Editing a minibinder against MutT

A phenylalanine on a target loop is the landmark of this site, with side chains from all three helices of a 74-residue minibinder gathered around its ring. The target is the DNA mismatch repair protein MutT from Actinomycetes. Every structure and binding effect here is computed, and only experiments could confirm them.

The target sequence is: MDIRVAAYGVIVDNDRILLAHWNEGGRSGWTLPGGGIDPGEDPVDAVVREIAEETGYEAVAGDLLGIDSHIVPAEARFVEDAGPLHALRIVYRASVVGGTLTNELDGTTDEARWFPLHSIPSRRVELVNVALGMAGLA

The starting binder is: DDDEDEEFDEAAFDDLVEKYLREAEREFAGRRDSARRRRLVRRLARRYARRAYFRGRPERRAILRAFLNAVRRV

This is the structural model for those sequences.
């Protein structure tokens, strides 16, 4: 079983949470800022890097909220003949300390947006629900 | 969980990105390796993997080739 590690941020300010959007071919949804850790990179640094890339904000990581295991079944993987993927998902609380919200320009894609905690979009990945639970917000 | 119609899985997406990064390492072995180049290639891998995520196998192969062509110019 392959193992991969990723780091994500729960960023809440004034009862709003910052989410990142994916959009492709009429499908869309919201997820947490974050992603896979680069070789040799601390998880704290990974989440800060990903927030900057996806939102334009400079952030600092605060409390570790939790670590979660997610299994991607072998048939859902894009690697032929691979076994299941064990994703270790490290979730931090993070805070914006600089920058301005900017969408990553790429023609197909990414938007970051603040949502009131009471009206988080229903089109969201399961990770968002896990992280809200870790943060005591769900 | 919530909206099952989306089926986007961040872990599966990161796995696809890693696959693209490995393909680039394999294709361009011996190229100068710098932190700037690694960041640019990673950014490309994410962009192309996002395009590929909901595609069938033939389209994903075509997108991988386009990714590798883009990396060649970095």
């Amino acid at each position: 079983m392959d193992i991969r590690v990723a780091a994500y941020g729960v960023i809440v300010d004034n009862d709003r949470i910052l989410l990142a959007h994916w959009n492709e071919g009429g499908r869309s949804g919201w997820t947490l800022p974050g992603g896979g850790i680069d070789p040799g990179e601390d998880p704290v640094d990974a989440v800060v890097r990903e927030i900057a890339e996806e939102t334009g904000y400079e952030a600092v990581a605060g409390d570790l909220l939790g670590i979660d295991s997610h299994i991607v079944p072998a048939e859902a993987r894009f690697v032929e003949d691979a076994g299941p993927l064990h994703a270790l998902r490290i979730v931090y609380r993070a805070s914006v300390v600089g920058g301005t919200l900017t969408n990553e320009l790429d023609g197909t894609t990414d938007e970051a947006r603040w949502f009131p905690l009471h009206s988080i979009p229903s089109r969201r990945v399961e990770l968002v629900n896990v992280a809200l639970g870790m943060a005591g917000l769900a | 969980d919530d909206d099952e119609d989306e089926e986007f899985d961040e872990a599966a997406f990161d796995d696809l990105v890693e696959k693209y990064l490995r393909e680039a390492e394999r294709e361009f072995a011996g190229r100068r390796d710098s932190a700037r180049r690694r960041r640019l290639v990673r950014r490309l891998a994410r962009r192309y993997a996002r395009r590929a995520y909901f595609r069938g196998r033939p389209e994903r192969r075509a997108i991988l080739r386009a990714f590798l062509n883009a990396v060649r110019r970095v």

That phenylalanine is target F78, initially touched by binder L16, Y53 and R60. The binder's first helix also meets target R4 and R77, while its second offers arginines to acidic target residues, including D38, E50, E54 and D110. Each variant edits the running best, which at first is the starting binder.

R46K is predicted to be tolerated, leaving the running best unchanged. The arginine forms salt bridges with target E50 and E54; lysine pairs with E50 and E53 but approaches the like-charged target R49. Either positive side chain seems to suit this acidic patch.

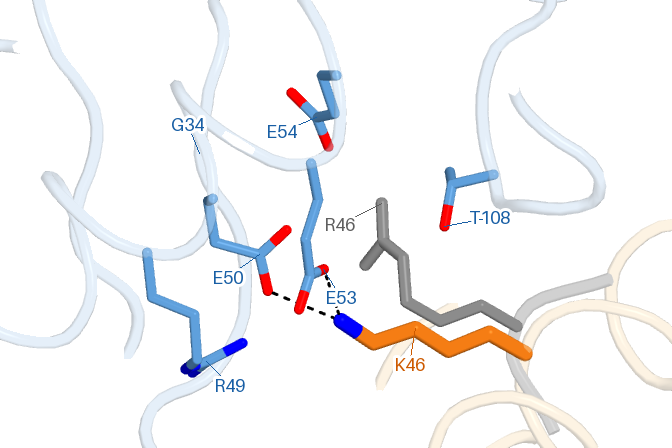
R46K, with the old side chain gray, the new one orange, and target residues including E50, E53 and E54 blue. The close-ups each come from a single predicted structure, whose polar contacts are dashed; the text follows the consensus of the predictions, so the two can differ.

D3Q with R60L makes no appreciable predicted difference and is not kept. Binder position 3 lets go of target R123, while leucine at 60 rests against target F78 as arginine did. That contact may depend more on hydrocarbon than on charge.

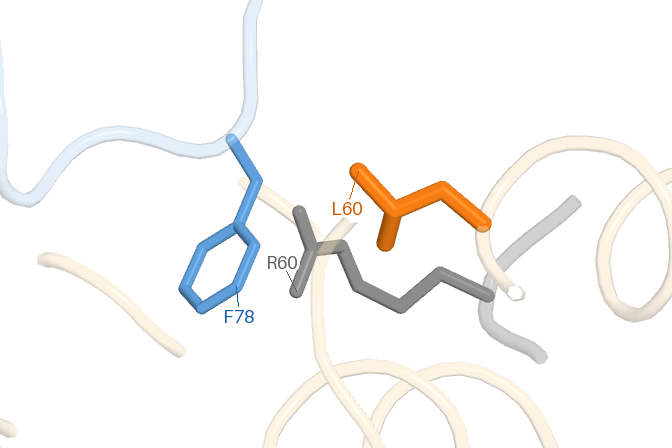
R60L beside target F78.

R61M is also tolerated in the prediction, without being adopted. Neither arginine nor methionine keeps a steady contact with the target, which fits the neutral result.

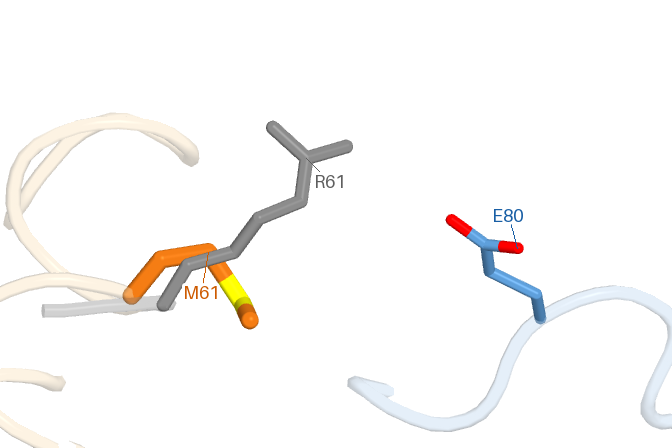
R61M shown with target E80.

Together, Y53F and F54N are predicted to be damaging. Originally, binder Y53 lies against target F78, and binder F54 against target W22 and R27. The variant cannot be placed reliably on the target, so there are no new contacts to compare, and blaming the lost hydroxyl or ring would be guesswork.

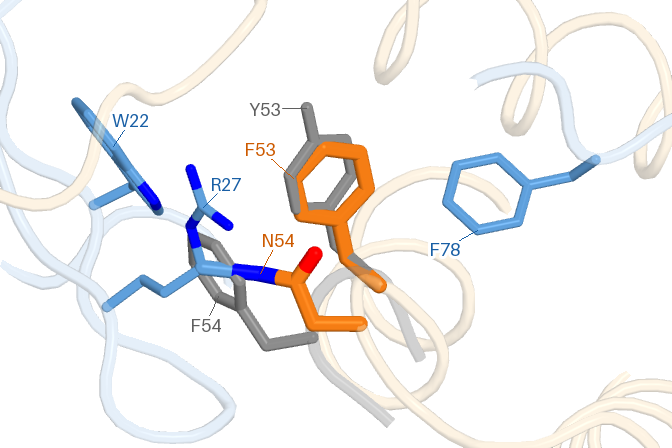
Y53F and F54N with target W22, R27 and F78.

F8W with D14Q is predicted to be advantageous and becomes the running best. The larger ring in the binder's opening loop retains target W22 and V125 and reaches T31. Glutamine stays against target G35 but loses aspartate's hydrogen bonds to target Y8 and G36, while binder E10 takes over at Y8. Fuller packing may help, though neither edit is tested alone.

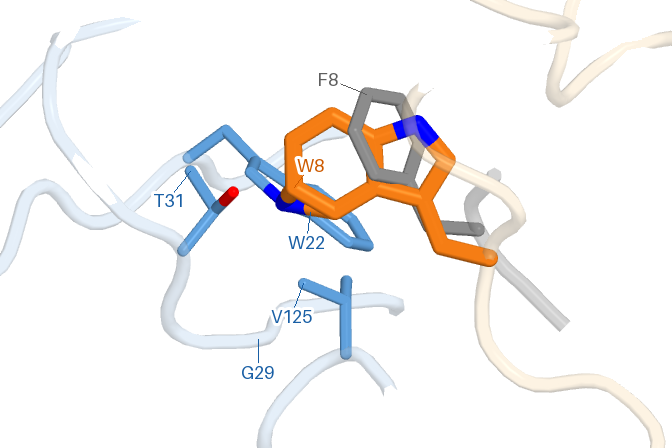
F8W among target W22, G29, T31 and V125.

For K19H with R22E, the prediction is advantageous, and both edits carry forward. On the first helix, histidine settles against target V79, which lysine only grazed. Position 22 trades a like-charge encounter with target R4 for a salt bridge. Both changes plausibly contribute.

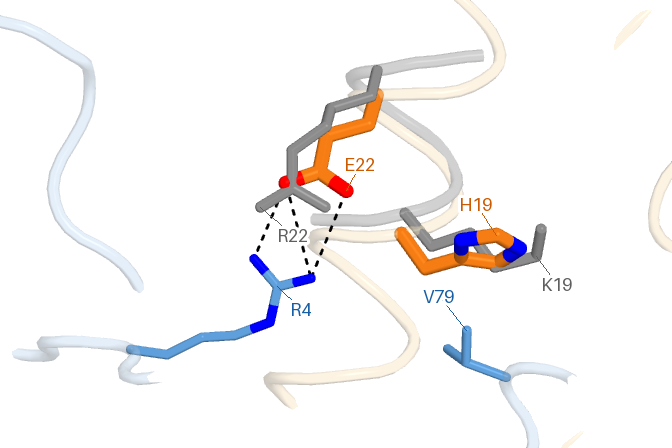
K19H and R22E with target R4 and V79.

D15E with R47A comes out as damaging in the calculation. Glutamate preserves the salt bridges to target R4 and R77, and position 47 has little contact before or after. Elsewhere, binder H19 loses target V79, and binder F54 and R55 lose target E24. Perhaps the longer acid shifts the fit, but other contacts form, so the cause is uncertain.

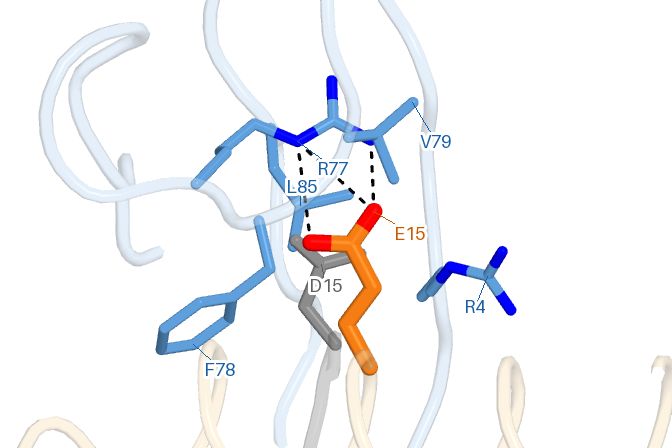
D15E with target R4, R77, F78, V79 and L85.

R51Q with F54E is predicted to be tolerated, and the running best stands. Both positions leave target E24, and position 54 exchanges target R27 for G25. Binder Y53 now reaches target W22, possibly compensating for the missing ring.

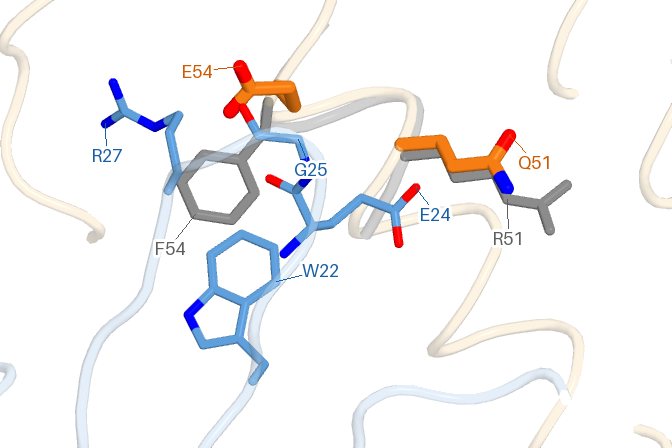
R51Q and F54E with target W22, E24, G25 and R27.

The pairing of A11V and L16M is expected to be damaging. Valine presses on target H70, A87 and R89, which alanine only brushed, while methionine keeps leucine's contact with target F78. Binder D9 and E10 lose hydrogen bonds to target H70 and T31, respectively, suggesting that added bulk displaces these neighbours.

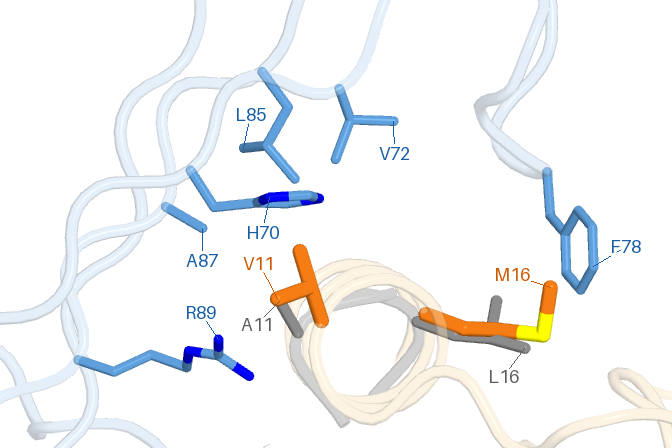
A11V and L16M with target residues including H70, F78, A87 and R89.

R42K with R50F is likewise predicted to be damaging. Lysine keeps the salt bridge to target D38 and switches from target E53 to E50, but lacks arginine's packing. Phenylalanine spreads further around target W22 and E24 while giving up the salt bridge to target D110. The extra surface may not repay those losses.

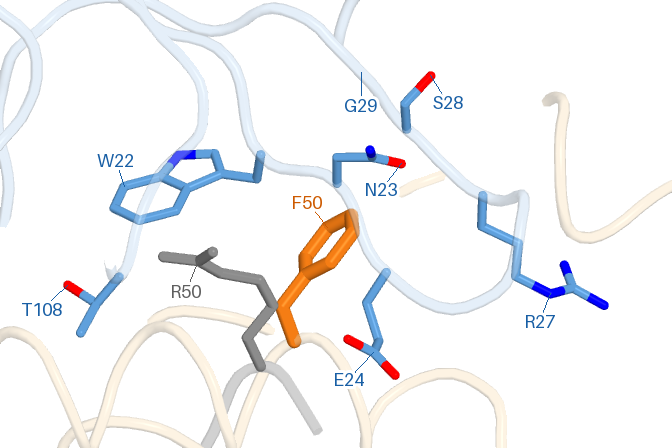
R50F with target residues including W22, N23, E24 and S28.

Combining E6R with R46K is advantageous in the prediction, giving a new running best. Glutamate 6 had no stable partner; arginine lies against target F78, hydrogen bonds to the backbone of target A76, and bonds to target R27 through its own backbone. Lysine 46 retains target E50 and E53 but loses E54. Since R46K alone was neutral in the starting binder, E6R is the likelier contributor.

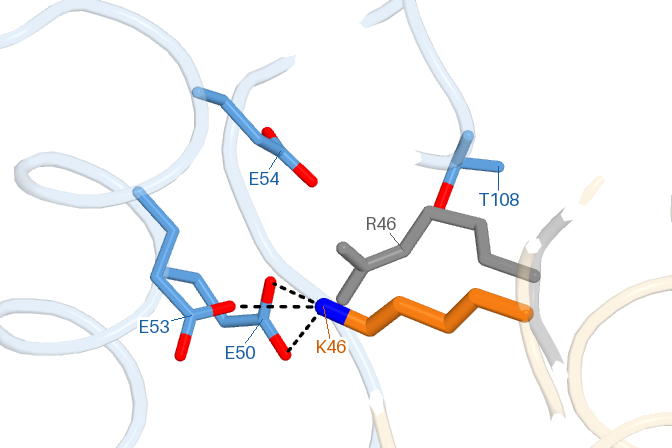
R46K with target E50, E53, E54 and T108.

R6D with H19F has a damaging predicted effect. Aspartate forms a salt bridge with target R27 but no longer reaches target A76 or F78. Phenylalanine touches target V79 just as histidine did, so suspicion falls mainly on the shortened side chain at 6.

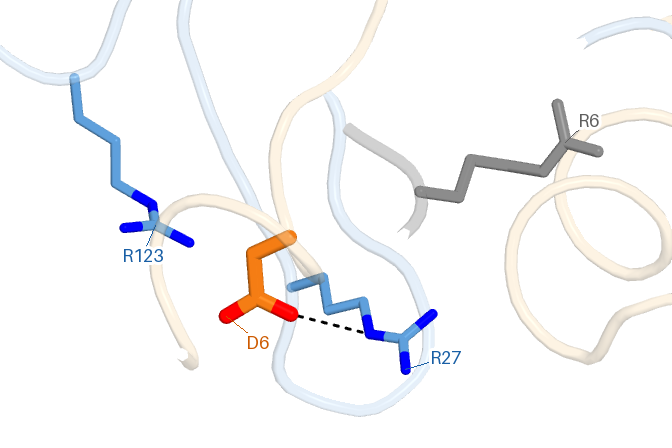
R6D with target R27 and R123, the old binder laid onto the new pose.

E18G, on its own, is predicted to be advantageous and is kept. Glutamate lay against target R4, which glycine scarcely touches, and binder R42 regains contacts with target R49 and E53. Glycine usually destabilizes a helix, and the local contacts do not explain the gain; removing the side chain may let the binder settle differently.

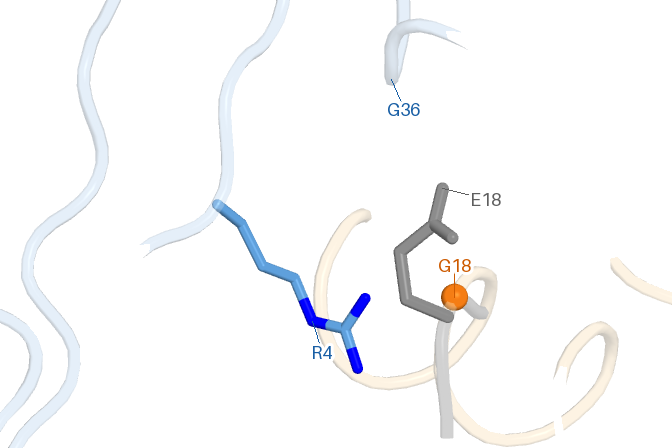
E18G beside target R4 and G36.

R6K with R42H is predicted to be severely damaging. Lysine keeps the backbone hydrogen bond to target R27 but loses target A76 and F78. Histidine hydrogen bonds to target D38, in place of arginine's salt bridges to D38 and E53. Arginine's reach and broad, charged tip may matter at either position.

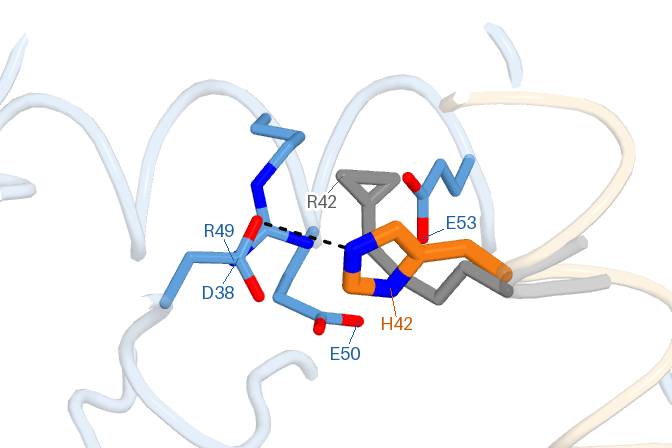
R42H with target D38, R49, E50 and E53.

For R50L with F54W, the computed effect is damaging. Leucine touches target E24 and T108 but cannot keep the salt bridge to target D110. Tryptophan holds target W22 and R27 while losing E24. Binder R6 also loses its contacts, so the harm may spread to the opening loop.

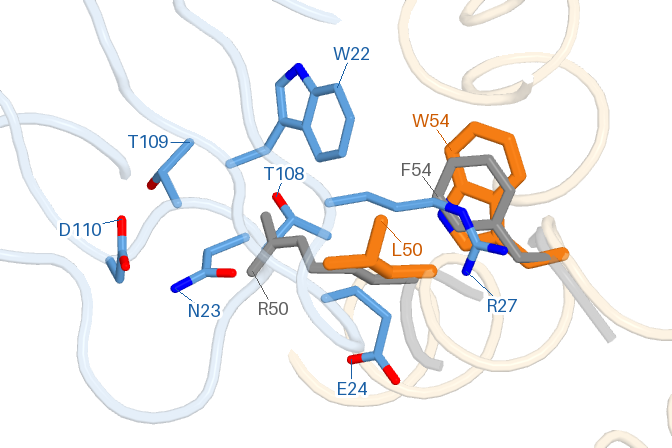
R50L and F54W with target residues including W22, E24, R27 and D110.

W8V with Q14Y is strongly damaging in the prediction. Valine still touches target W22, and V125 too, but offers a much smaller surface. Tyrosine replaces glutamine's hydrogen bond to target G36 with bonds to target G34 and E54, and leans on target Y8. Binder E10 loses its hydrogen bonds to target Y8 and T31, perhaps crowded out by the new ring.

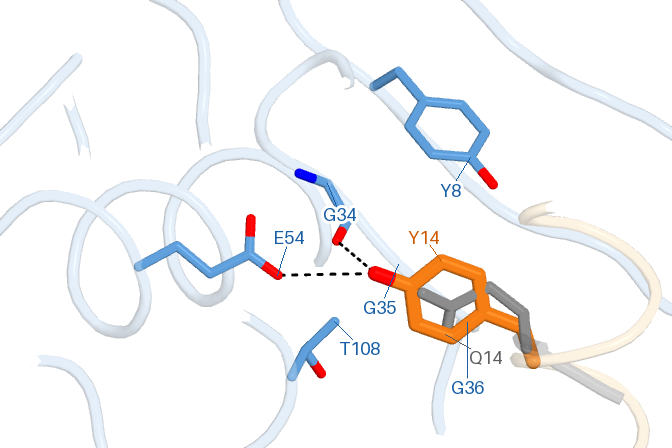
Q14Y with target Y8, G34, G35, G36, E54 and T108.

L16F with R51H is predicted to be tolerated and is not carried forward. Phenylalanine takes over leucine's contact with target F78, and histidine hydrogen bonds to target E24, which arginine only skimmed. Binder R6 and Y53 lose F78 as binder D15 and H19 gain it, so the changes may cancel.

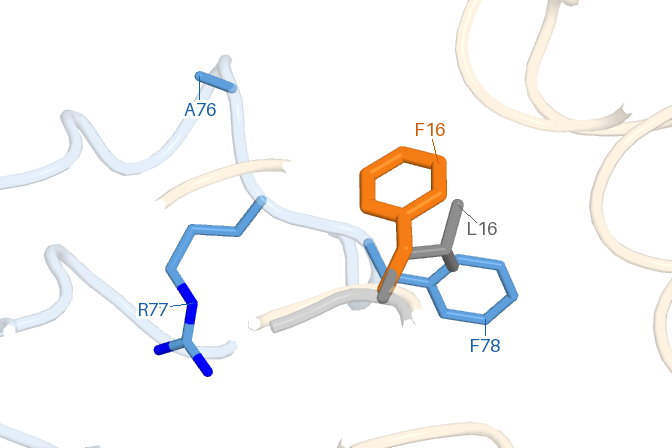
L16F beside target A76, R77 and F78.

D15S with K46R is expected to be very damaging. Serine hydrogen bonds to target R77 but gives up aspartate's salt bridges to target R4 and R77. Arginine 46 keeps target E50 and E53 while losing E54. Because arginine and lysine were interchangeable there earlier, the missing negative charge is the likelier cause.

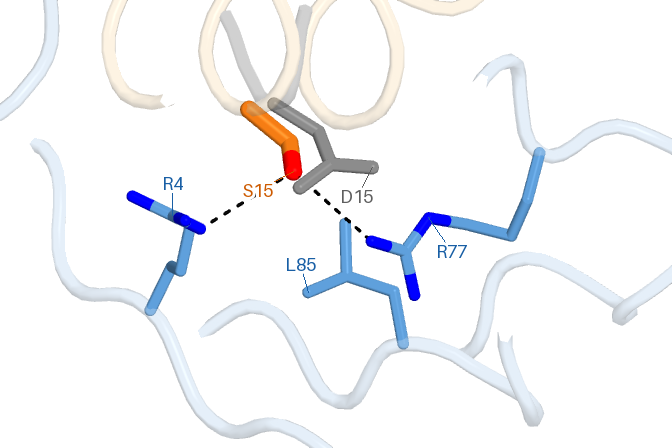
D15S with target R4, R77 and L85.

The overall best is the variant that introduced E18G, which also carries E6R, F8W, D14Q, K19H, R22E and R46K. It is predicted to be far better than the starting binder, with a confidently modelled interface.

Its sequence is: DDDEDREWDEAAFQDLVGHYLEEAEREFAGRRDSARRRRLVRRLAKRYARRAYFRGRPERRAILRAFLNAVRRV

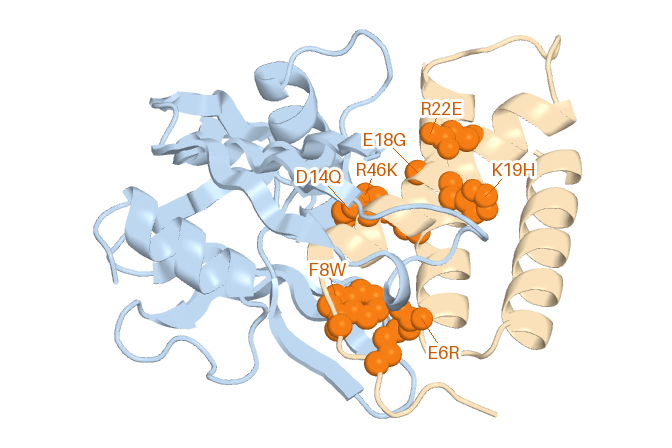
The whole final complex, with the target pale blue, the binder pale orange and side chains that differ from the start as orange spheres.

So what does this target want from a binder? The predictions favor matching its charges patch by patch. On the first helix, that means aspartate at 15 facing target R4 and R77, and glutamate at 22 facing R4. On the second, it means arginine at 42 and 50 and either lysine or arginine at 46, facing the target's acids.

They also favor surrounding target F78 with binder R6, Y53, a hydrophobic residue such as leucine or phenylalanine at 16, and arginine or leucine at 60, with binder H19 against target V79 nearby. Tryptophan at 8 covers target W22, glutamine at 14 meets target G35 and G36, and binder D9 and E10 supply hydrogen bonds to the target's strands. Small residues are preferred at binder positions 11 and 18, while 3, 51 and 61 appear permissive.

The predictions argue against removing the charge at binder positions 15, 42 or 50, shortening arginine 6, and adding bulk at 11 or 14. Most of these lessons come from paired edits, so each position's share remains an inference.